Designing a minibinder against a Nudix hydrolase domain

A protein surface that mixes exposed aromatic rings, charges of both signs and open loop backbone poses a chemical problem: a binder must cover the nonpolar groups while finding partners for the polar ones it takes out of water. The target here, a Nudix hydrolase domain-containing protein from the Patescibacteria group, presents such a surface.

Target sequence: MKKKLKEKGNNKKCPIALMMQDGKILTGHRHYTKNDWKEISVWTIPGGRCDTGETIEETLRREIKEEVGITEFKIVDFIGEVSGAKEGDVVLIFFCTTEQDAKLMEPAKFSEWRWVPKEEYVASKKYSGFNQDARRIITDYLQK

Starting binder, 63 residues: MTIEELLEKAKEAGLEELLEEAQRRGFAEMGMEDMFDELKKKMKKAGFTDREVLEILKYYFEQ

Co-folded model of the target and the binder:
């Protein structure tokens, strides 16, 4: 896990945080901004592409701060990696914990950040609108 | 046309695997709008209207 976090990323690497607090998972209601797709929305988890020169950890901490305003969190486990939408894209999944509240930092992209009990997160198809391979890894992890 | 009929039409047009792959690999922060654009092109070529494209994509990606 520590080696993975220190690796240099690139614009094909997308670390994401499975963030837990008090048995609840942080999920966000994402809206697409292009006119053709603005009616499509999904529940997702925070993260994003690495910038040039960033390590995986630097990307994860920057994206979490930018999206949810959380500045202190523990990266507890690397729970898997999956292919993304474009050729060569990789989503890297980290289990994290925090004592901080989430804030709506990017209202153009997100309408809400919600703390969802993990049992509801696992059971509800509402939270299945992102990468299904990642969702399977996440739900398997949460049911251990 | 019902969503069930639209999905059957998509299957008959050979688009089901492409839509399922997009659902498996899609992620909001990694180019989903570009993926939606590419899916729209293929679905329009197969005879789907703009509204039908949106209904199918909402089925795969909102639920």
């Amino acid at each position: 896990m520590k080696k993975k976090l220190k690796e240099k990323g690139n614009n094909k690497k997308c670390p994401i945080a499975l963030m837990m607090q008090d048995g609840k998972i942080l999920t966000g209601h994402r809206h697409y901004t292009k006119n053709d797709w603005k009616e499509i929305s999904v529940w997702t988890i925070p993260g994003g592409r690495c910038d040039t020169g960033e390590t995986i950890e630097e990307t994860l901490r920057r994206e979490i701060k930018e999206e949810v305003g959380i500045t202190e969190f523990k990266i507890v486990d690397f729970i898997g990696e999956v292919s993304g939408a474009k050729e060569g894209d990789v989503v890297l999944i980290f289990f994290c914990t925090t004592e901080q509240d989430a804030k709506l930092m990017e209202p153009a992209k997100f309408s809400e950040w919600r703390w969802v009990p993990k049992e509801e997160y696992v059971a509800s198809k509402k939270y299945s609108g992102f990468n299904q391979d990642a969702r399977r890894i996440i739900t398997d992890y949460l049911q251990k | 046309m019902t969503i069930e009929e639209l999905l059957e039409k998509a299957k008959e047009a050979g688009l089901e695997e492409l839509l399922e792959e997009a659902q498996r690999r899609g992620f909001a922060e990694m180019g989903m709008e570009d993926m939606f654009d590419e899916l729209k092109k293929k679905m329009k070529k197969a005879g789907f209207t703009d509204r039908e494209v949106l209904e199918i994509l909402k089925y795969y990606f909102e639920q």

Every structure and outcome below is computed, and none has been measured. Each round makes one or more swaps in the template, the best design so far. Target residues are labelled as such; all others belong to the binder.

Round 1. The Met35→Val variant shows improved predicted binding. In helix 3, methionine rests against target Ala85, whereas the shorter, branched valine meets target Lys86. Nearby, Glu29 gains contact with target Thr44 and Met30 with target Val90, suggesting that the smaller side chain lets the binder's central loop settle more closely. Val35 joins the template.

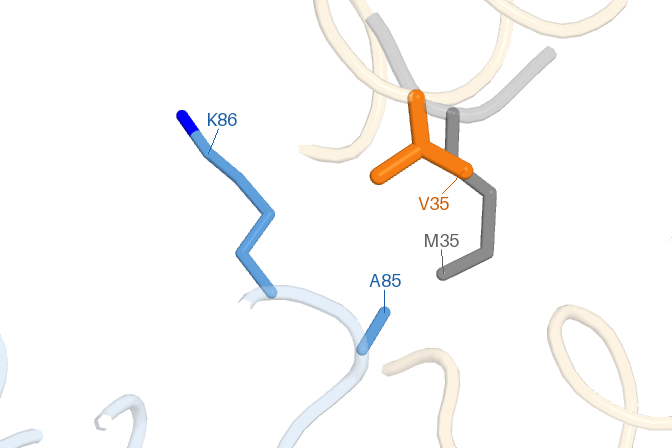
Met35→Val beside target Ala85 and Lys86, with the old side chain gray, the new one orange and target residues blue. Dashes in these pictures mark polar contacts in a single prediction; the discussion ignores those that don't recur across predictions.

Round 2. There is reason to expect that Arg25→Ala/Glu29→Phe/Phe36→Leu/Asp37→Tyr makes binding much weaker. In the template, Arg25 hydrogen-bonds to the backbone of target Gly84, Glu29 and Asp37 form salt bridges with target Arg30 and Lys34, and Phe36 lies against target Tyr32, Trp37 and Ile40. Losing these side chains together probably explains the result, but the variant cannot be placed reliably.

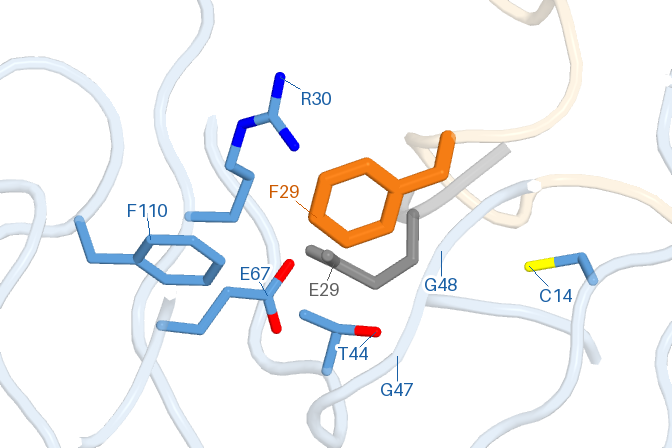
Glu29→Phe near target Arg30, Thr44, Gly47 and Glu67.

Round 3. The Arg25→Lys/Met30→Phe/Phe36→Leu/Asp37→Val variant may well bind far less tightly than the template, by prediction. From the central loop, Met30 reaches target Cys14, Arg49, Asp89, Val90 and Val91; phenylalanine only grazes target Gly47 and Gly48, perhaps because a rigid ring cannot follow the same path. Leu36 retains only target Trp37, Val37 loses the salt bridge, and Lys25 lacks arginine's hydrogen bond to target Gly84. No single loss can be blamed.

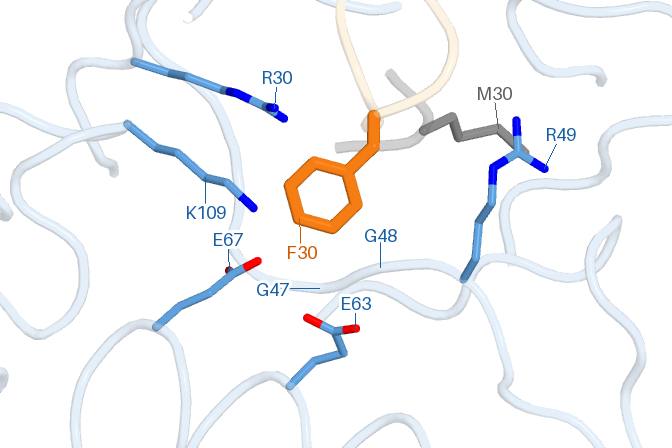
Met30→Phe near target Gly47, Gly48 and Arg49.

Round 4. With Glu29→Lys/Phe36→Tyr/Leu57→Asn/Gln63→Phe, predicted binding deteriorates sharply. Position 29 lies between opposite charges, and lysine pairs with target Glu67 at the price of facing target Arg30. Tyr36 loses target Tyr32, and Asn57 in helix 4 leaves target Trp37. A new contact between the terminal Phe63 and target Lys125 apparently does not compensate.

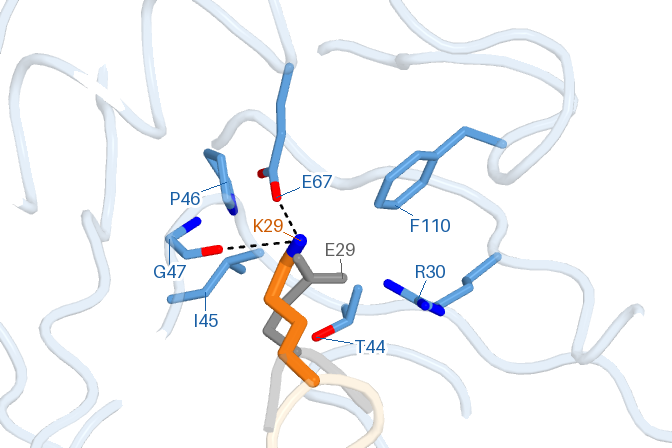
Glu29→Lys with target Arg30, Gly47 and Glu67.

Round 5. For Arg24→Asn/Arg25→Thr/Phe36→Met/Asp37→Ile, binding is expected to fall steeply. In helix 2, position 24 gives up a salt bridge to target Asp133 and a backbone hydrogen bond to target Gln132. Thr25 keeps its backbone bonds but no longer reaches target Gly84. Met36 and Ile37 still touch target Trp37, though the salt bridge to target Lys34 is gone, so lost polar pairing is a plausible cause.

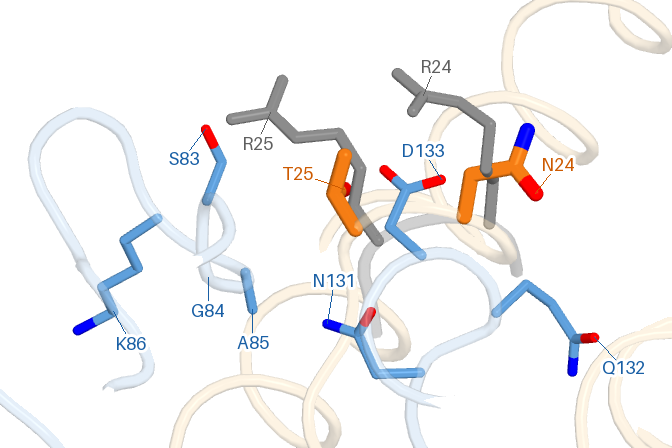
Arg24→Asn/Arg25→Thr beside target Gly84, Ala85, Gln132 and Asp133.

Round 6. The modelled affinity conferred by Glu62→Phe trails that of the template. Near the C terminus, glutamate touches target Ile40 and hydrogen-bonds to the backbone of target Ser41. Phenylalanine rests on that serine without the bond, suggesting that this position benefits from a polar side chain.

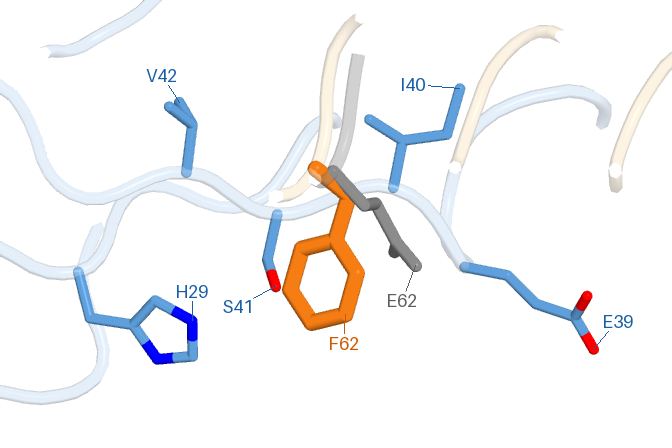
Glu62→Phe beside target Ile40, Ser41 and Val42.

Round 7. The Arg25→Ser/Glu29→Gly/Leu54→His/Gln63→Leu variant shows greatly reduced predicted binding. The swaps shorten the side chain that reaches target Gly84, remove the partner of target Arg30, and put a polar ring where Leu54 meets target Glu39 and Ile40. No dependable arrangement emerges to show which change matters.

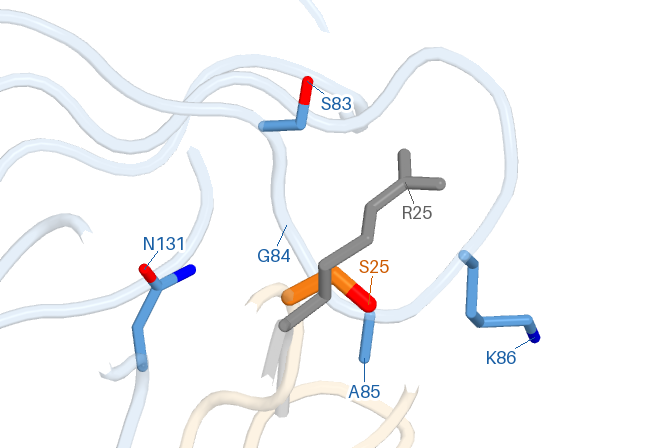
Arg25→Ser near target Gly84, Ala85 and Asn131.

Round 8. Gly26→Val/Ala28→Phe/Glu29→Gly/Met30→Ala is expected to make binding weaker. Within the central loop, Phe28 finds target Ile16 and Thr44, but Val26 loses glycine's backbone hydrogen bond to target Asn131. Gly29 forfeits the salt bridge and Ala30 the extensive methionine packing, probably more than a new ring can repay.

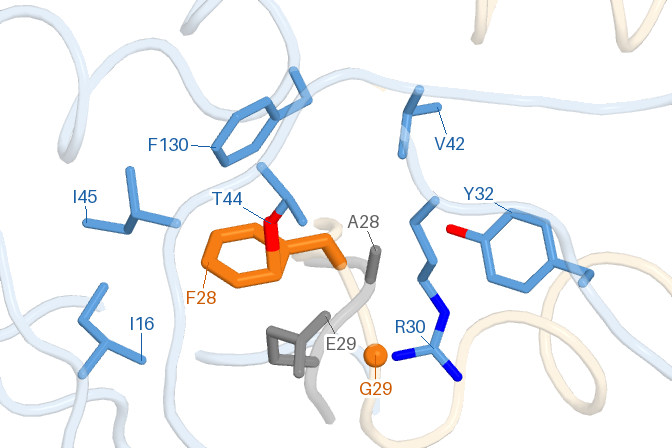
Ala28→Phe/Glu29→Gly with target Ile16, Arg30, Tyr32 and Thr44.

Round 9. As modelled, the Arg25→Lys/Gly26→Ala/Leu57→His/Glu62→Gln variant may well bind far more tightly than the template. Ala26 adds contact with target Phe130 while preserving the backbone bond to target Asn131. Lys25 lies along target Gly84 and Ala85, His57 stays on target Trp37, and Gln62 keeps the hydrogen bond to target Ser41, which now also pairs with the backbone of Gln63. The gain may come from adding contacts while conserving most old ones, although no swap is isolated. All four enter the template.

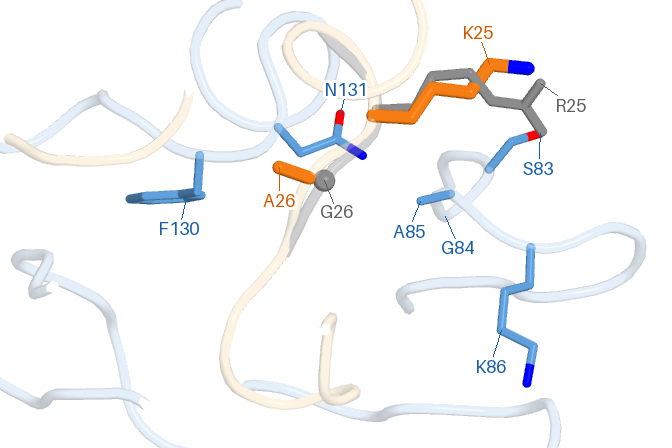
Arg25→Lys/Gly26→Ala beside target Gly84, Ala85, Phe130 and Asn131.

Round 10. With Glu29→Asp/Phe36→Met/Arg51→Tyr/Phe61→Ile, predicted binding deteriorates greatly relative to the new template. Aspartate keeps the charge that pairs with target Arg30 but shortens its reach, and methionine removes a ring from target Tyr32 and Trp37. Arg51 and Phe61 have little target contact to lose. The variant's placement is too uncertain to establish a cause.

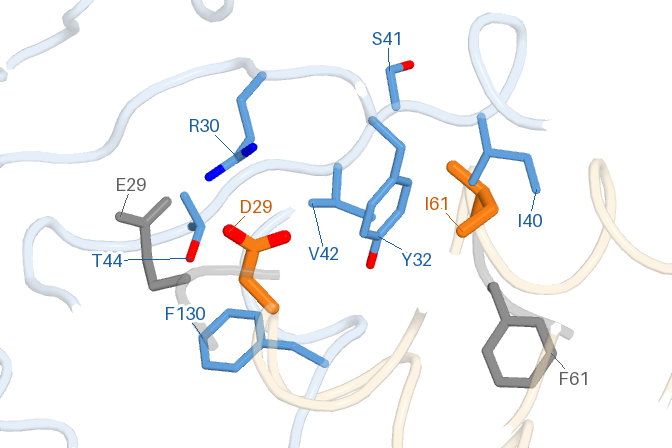
Glu29→Asp/Phe61→Ile laid onto the template's pose, near target Arg30, Ile40, Ser41 and Val42.

Round 11. For Glu29→Pro, binding is expected to fall. Proline touches target Ile16 but surrenders the salt bridge to target Arg30 and the packing against target Thr44 and Gly47. This single swap suggests that glutamate is useful despite the like charge of target Glu67 nearby, though proline may also constrain the loop.

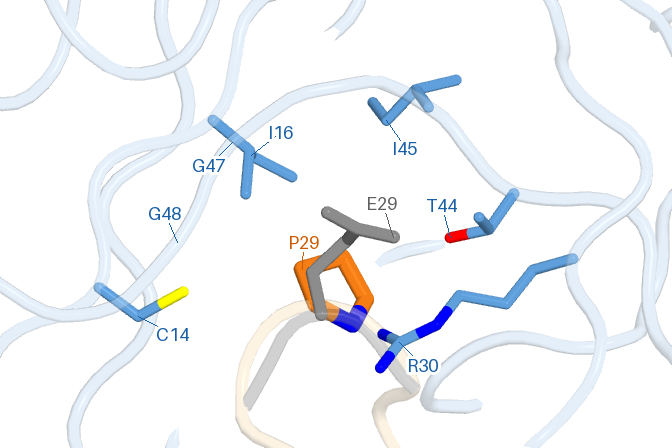
Glu29→Pro with target Ile16, Arg30, Thr44 and Gly47.

Round 12. The computed affinity conferred by Glu29→Asp/Asp34→Ser/Lys40→Ser/Leu54→Tyr falls far below the template's. In helix 3, Asp34 and Lys40 pair with target Lys86 and Asp36, and serine can replace neither charge. The acid at 29 is also shortened, and a bulkier residue replaces Leu54 beside target Trp37. Weakened charge pairing is a reasonable inference, but there is no trustworthy complex to inspect.

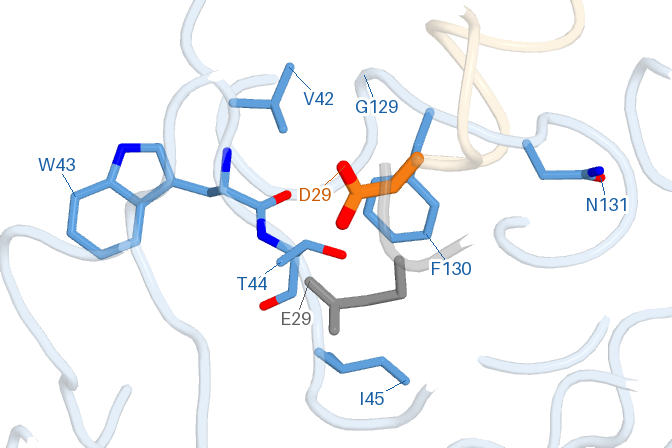
Glu29→Asp laid onto the template's pose, with target Thr44, Ile45 and Phe130.

Round 13. The Asp37→Ser/Arg51→Glu/Val53→Leu/Phe61→Ala variant shows much reduced predicted binding. In the template, Asp37 pairs with target Lys34 and hydrogen-bonds to target Trp37, which Val53 also touches. Losing the acid may loosen this region, and the other swaps may disturb helix 4, but the variant adopts no well-defined position on the target.

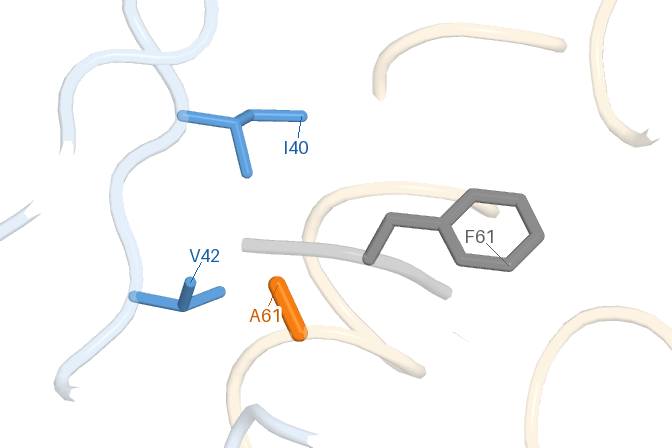
Phe61→Ala near target Ile40 and Val42.

Round 14. There is reason to expect that Glu33→Tyr makes binding much weaker. From helix 3, glutamate fits against target Tyr32, Lys34 and Trp37. Tyrosine keeps the aromatic neighbors but loses the lysine, while Ala28, Glu29 and Met30 each shed some packing. The ring may be too bulky here, or the negative charge beside the lysine may be missed.

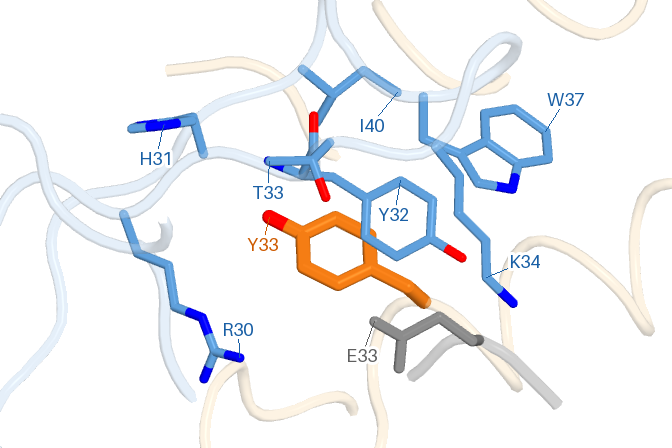
Glu33→Tyr among target Tyr32, Lys34 and Trp37.

Round 15. Taken alone, Phe36→Met may well bind less tightly than the template, by prediction. Both side chains touch target Tyr32 and Trp37, so their partners do not explain the difference. A flat, rigid ring plausibly fits these aromatics better than a flexible chain does.

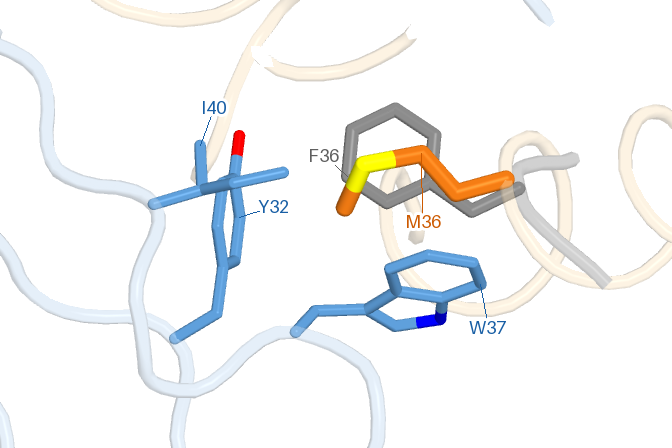
Phe36→Met beside target Tyr32, Trp37 and Ile40.

Round 16. With Phe27→Asn, predicted binding deteriorates sharply. Phenylalanine projects from the central loop onto target Ile16, Val91 and Phe130, whereas asparagine reaches only the valine. A small amide probably covers this nonpolar patch poorly and is costly to remove from water.

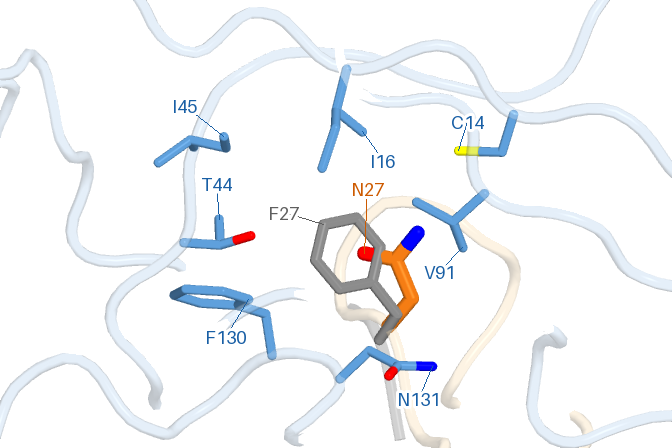
Phe27→Asn among target Ile16, Val91 and Phe130.

Round 17. For Met30→Asn, binding is expected to fall. Asparagine makes a hydrogen bond to target Arg30 but abandons methionine's contacts with target Cys14, Arg49, Asp89, Val90 and Val91. Lys25 also loses its packing. The new polar link seems a poor exchange for a long, adaptable nonpolar chain.

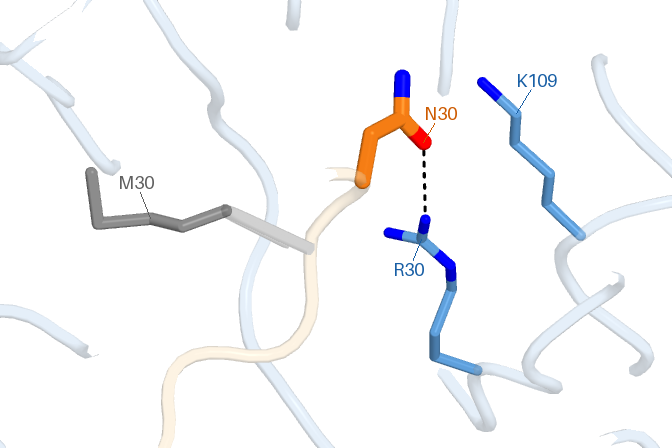
Met30→Asn near target Arg30 and Lys109, with the old binder laid onto the new pose.

The best design is the template from round 9, which carries Arg25→Lys/Gly26→Ala/Met35→Val/Leu57→His/Glu62→Gln. It is predicted to bind far better than the starting design, through a confidently modelled interface.

Final sequence: MTIEELLEKAKEAGLEELLEEAQRKAFAEMGMEDVFDELKKKMKKAGFTDREVLEIHKYYFQQ

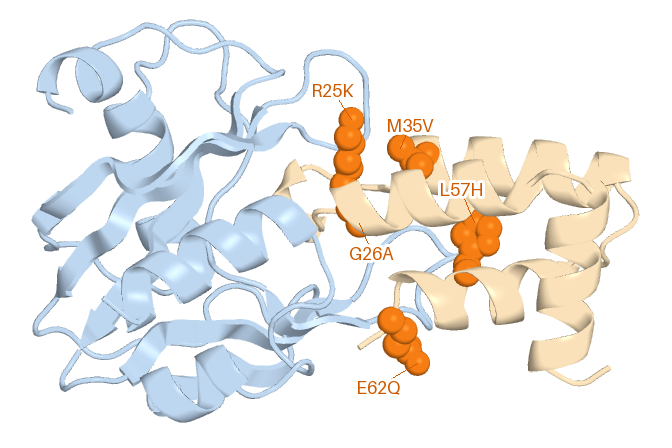
The final complex, with the target pale blue, the binder pale orange and side chains that differ from the start as orange spheres.

The predictions favor a binder whose central loop offers a large nonpolar ring at 27, glutamate at 29 for target Arg30, and flexible methionine at 30. In helix 3 they favor glutamate at 33, compact valine at 35, and phenylalanine at 36 against target Tyr32 and Trp37. Position 62 appears to need a polar group for the backbone of target Ser41.

Support for other positions comes only from combined swaps. Lys25, Ala26, His57 and Gln62 are favored as a set, with backbone hydrogen bonds from positions 24 to 26 intact, and Asp34, Asp37 and Lys40 seem worth keeping opposite target Lys86, Lys34 and Asp36. The predictions discourage small polar residues at 27 and 30, aromatic replacements at 33 and 62, proline at 29, and the removal of several charge pairs at once.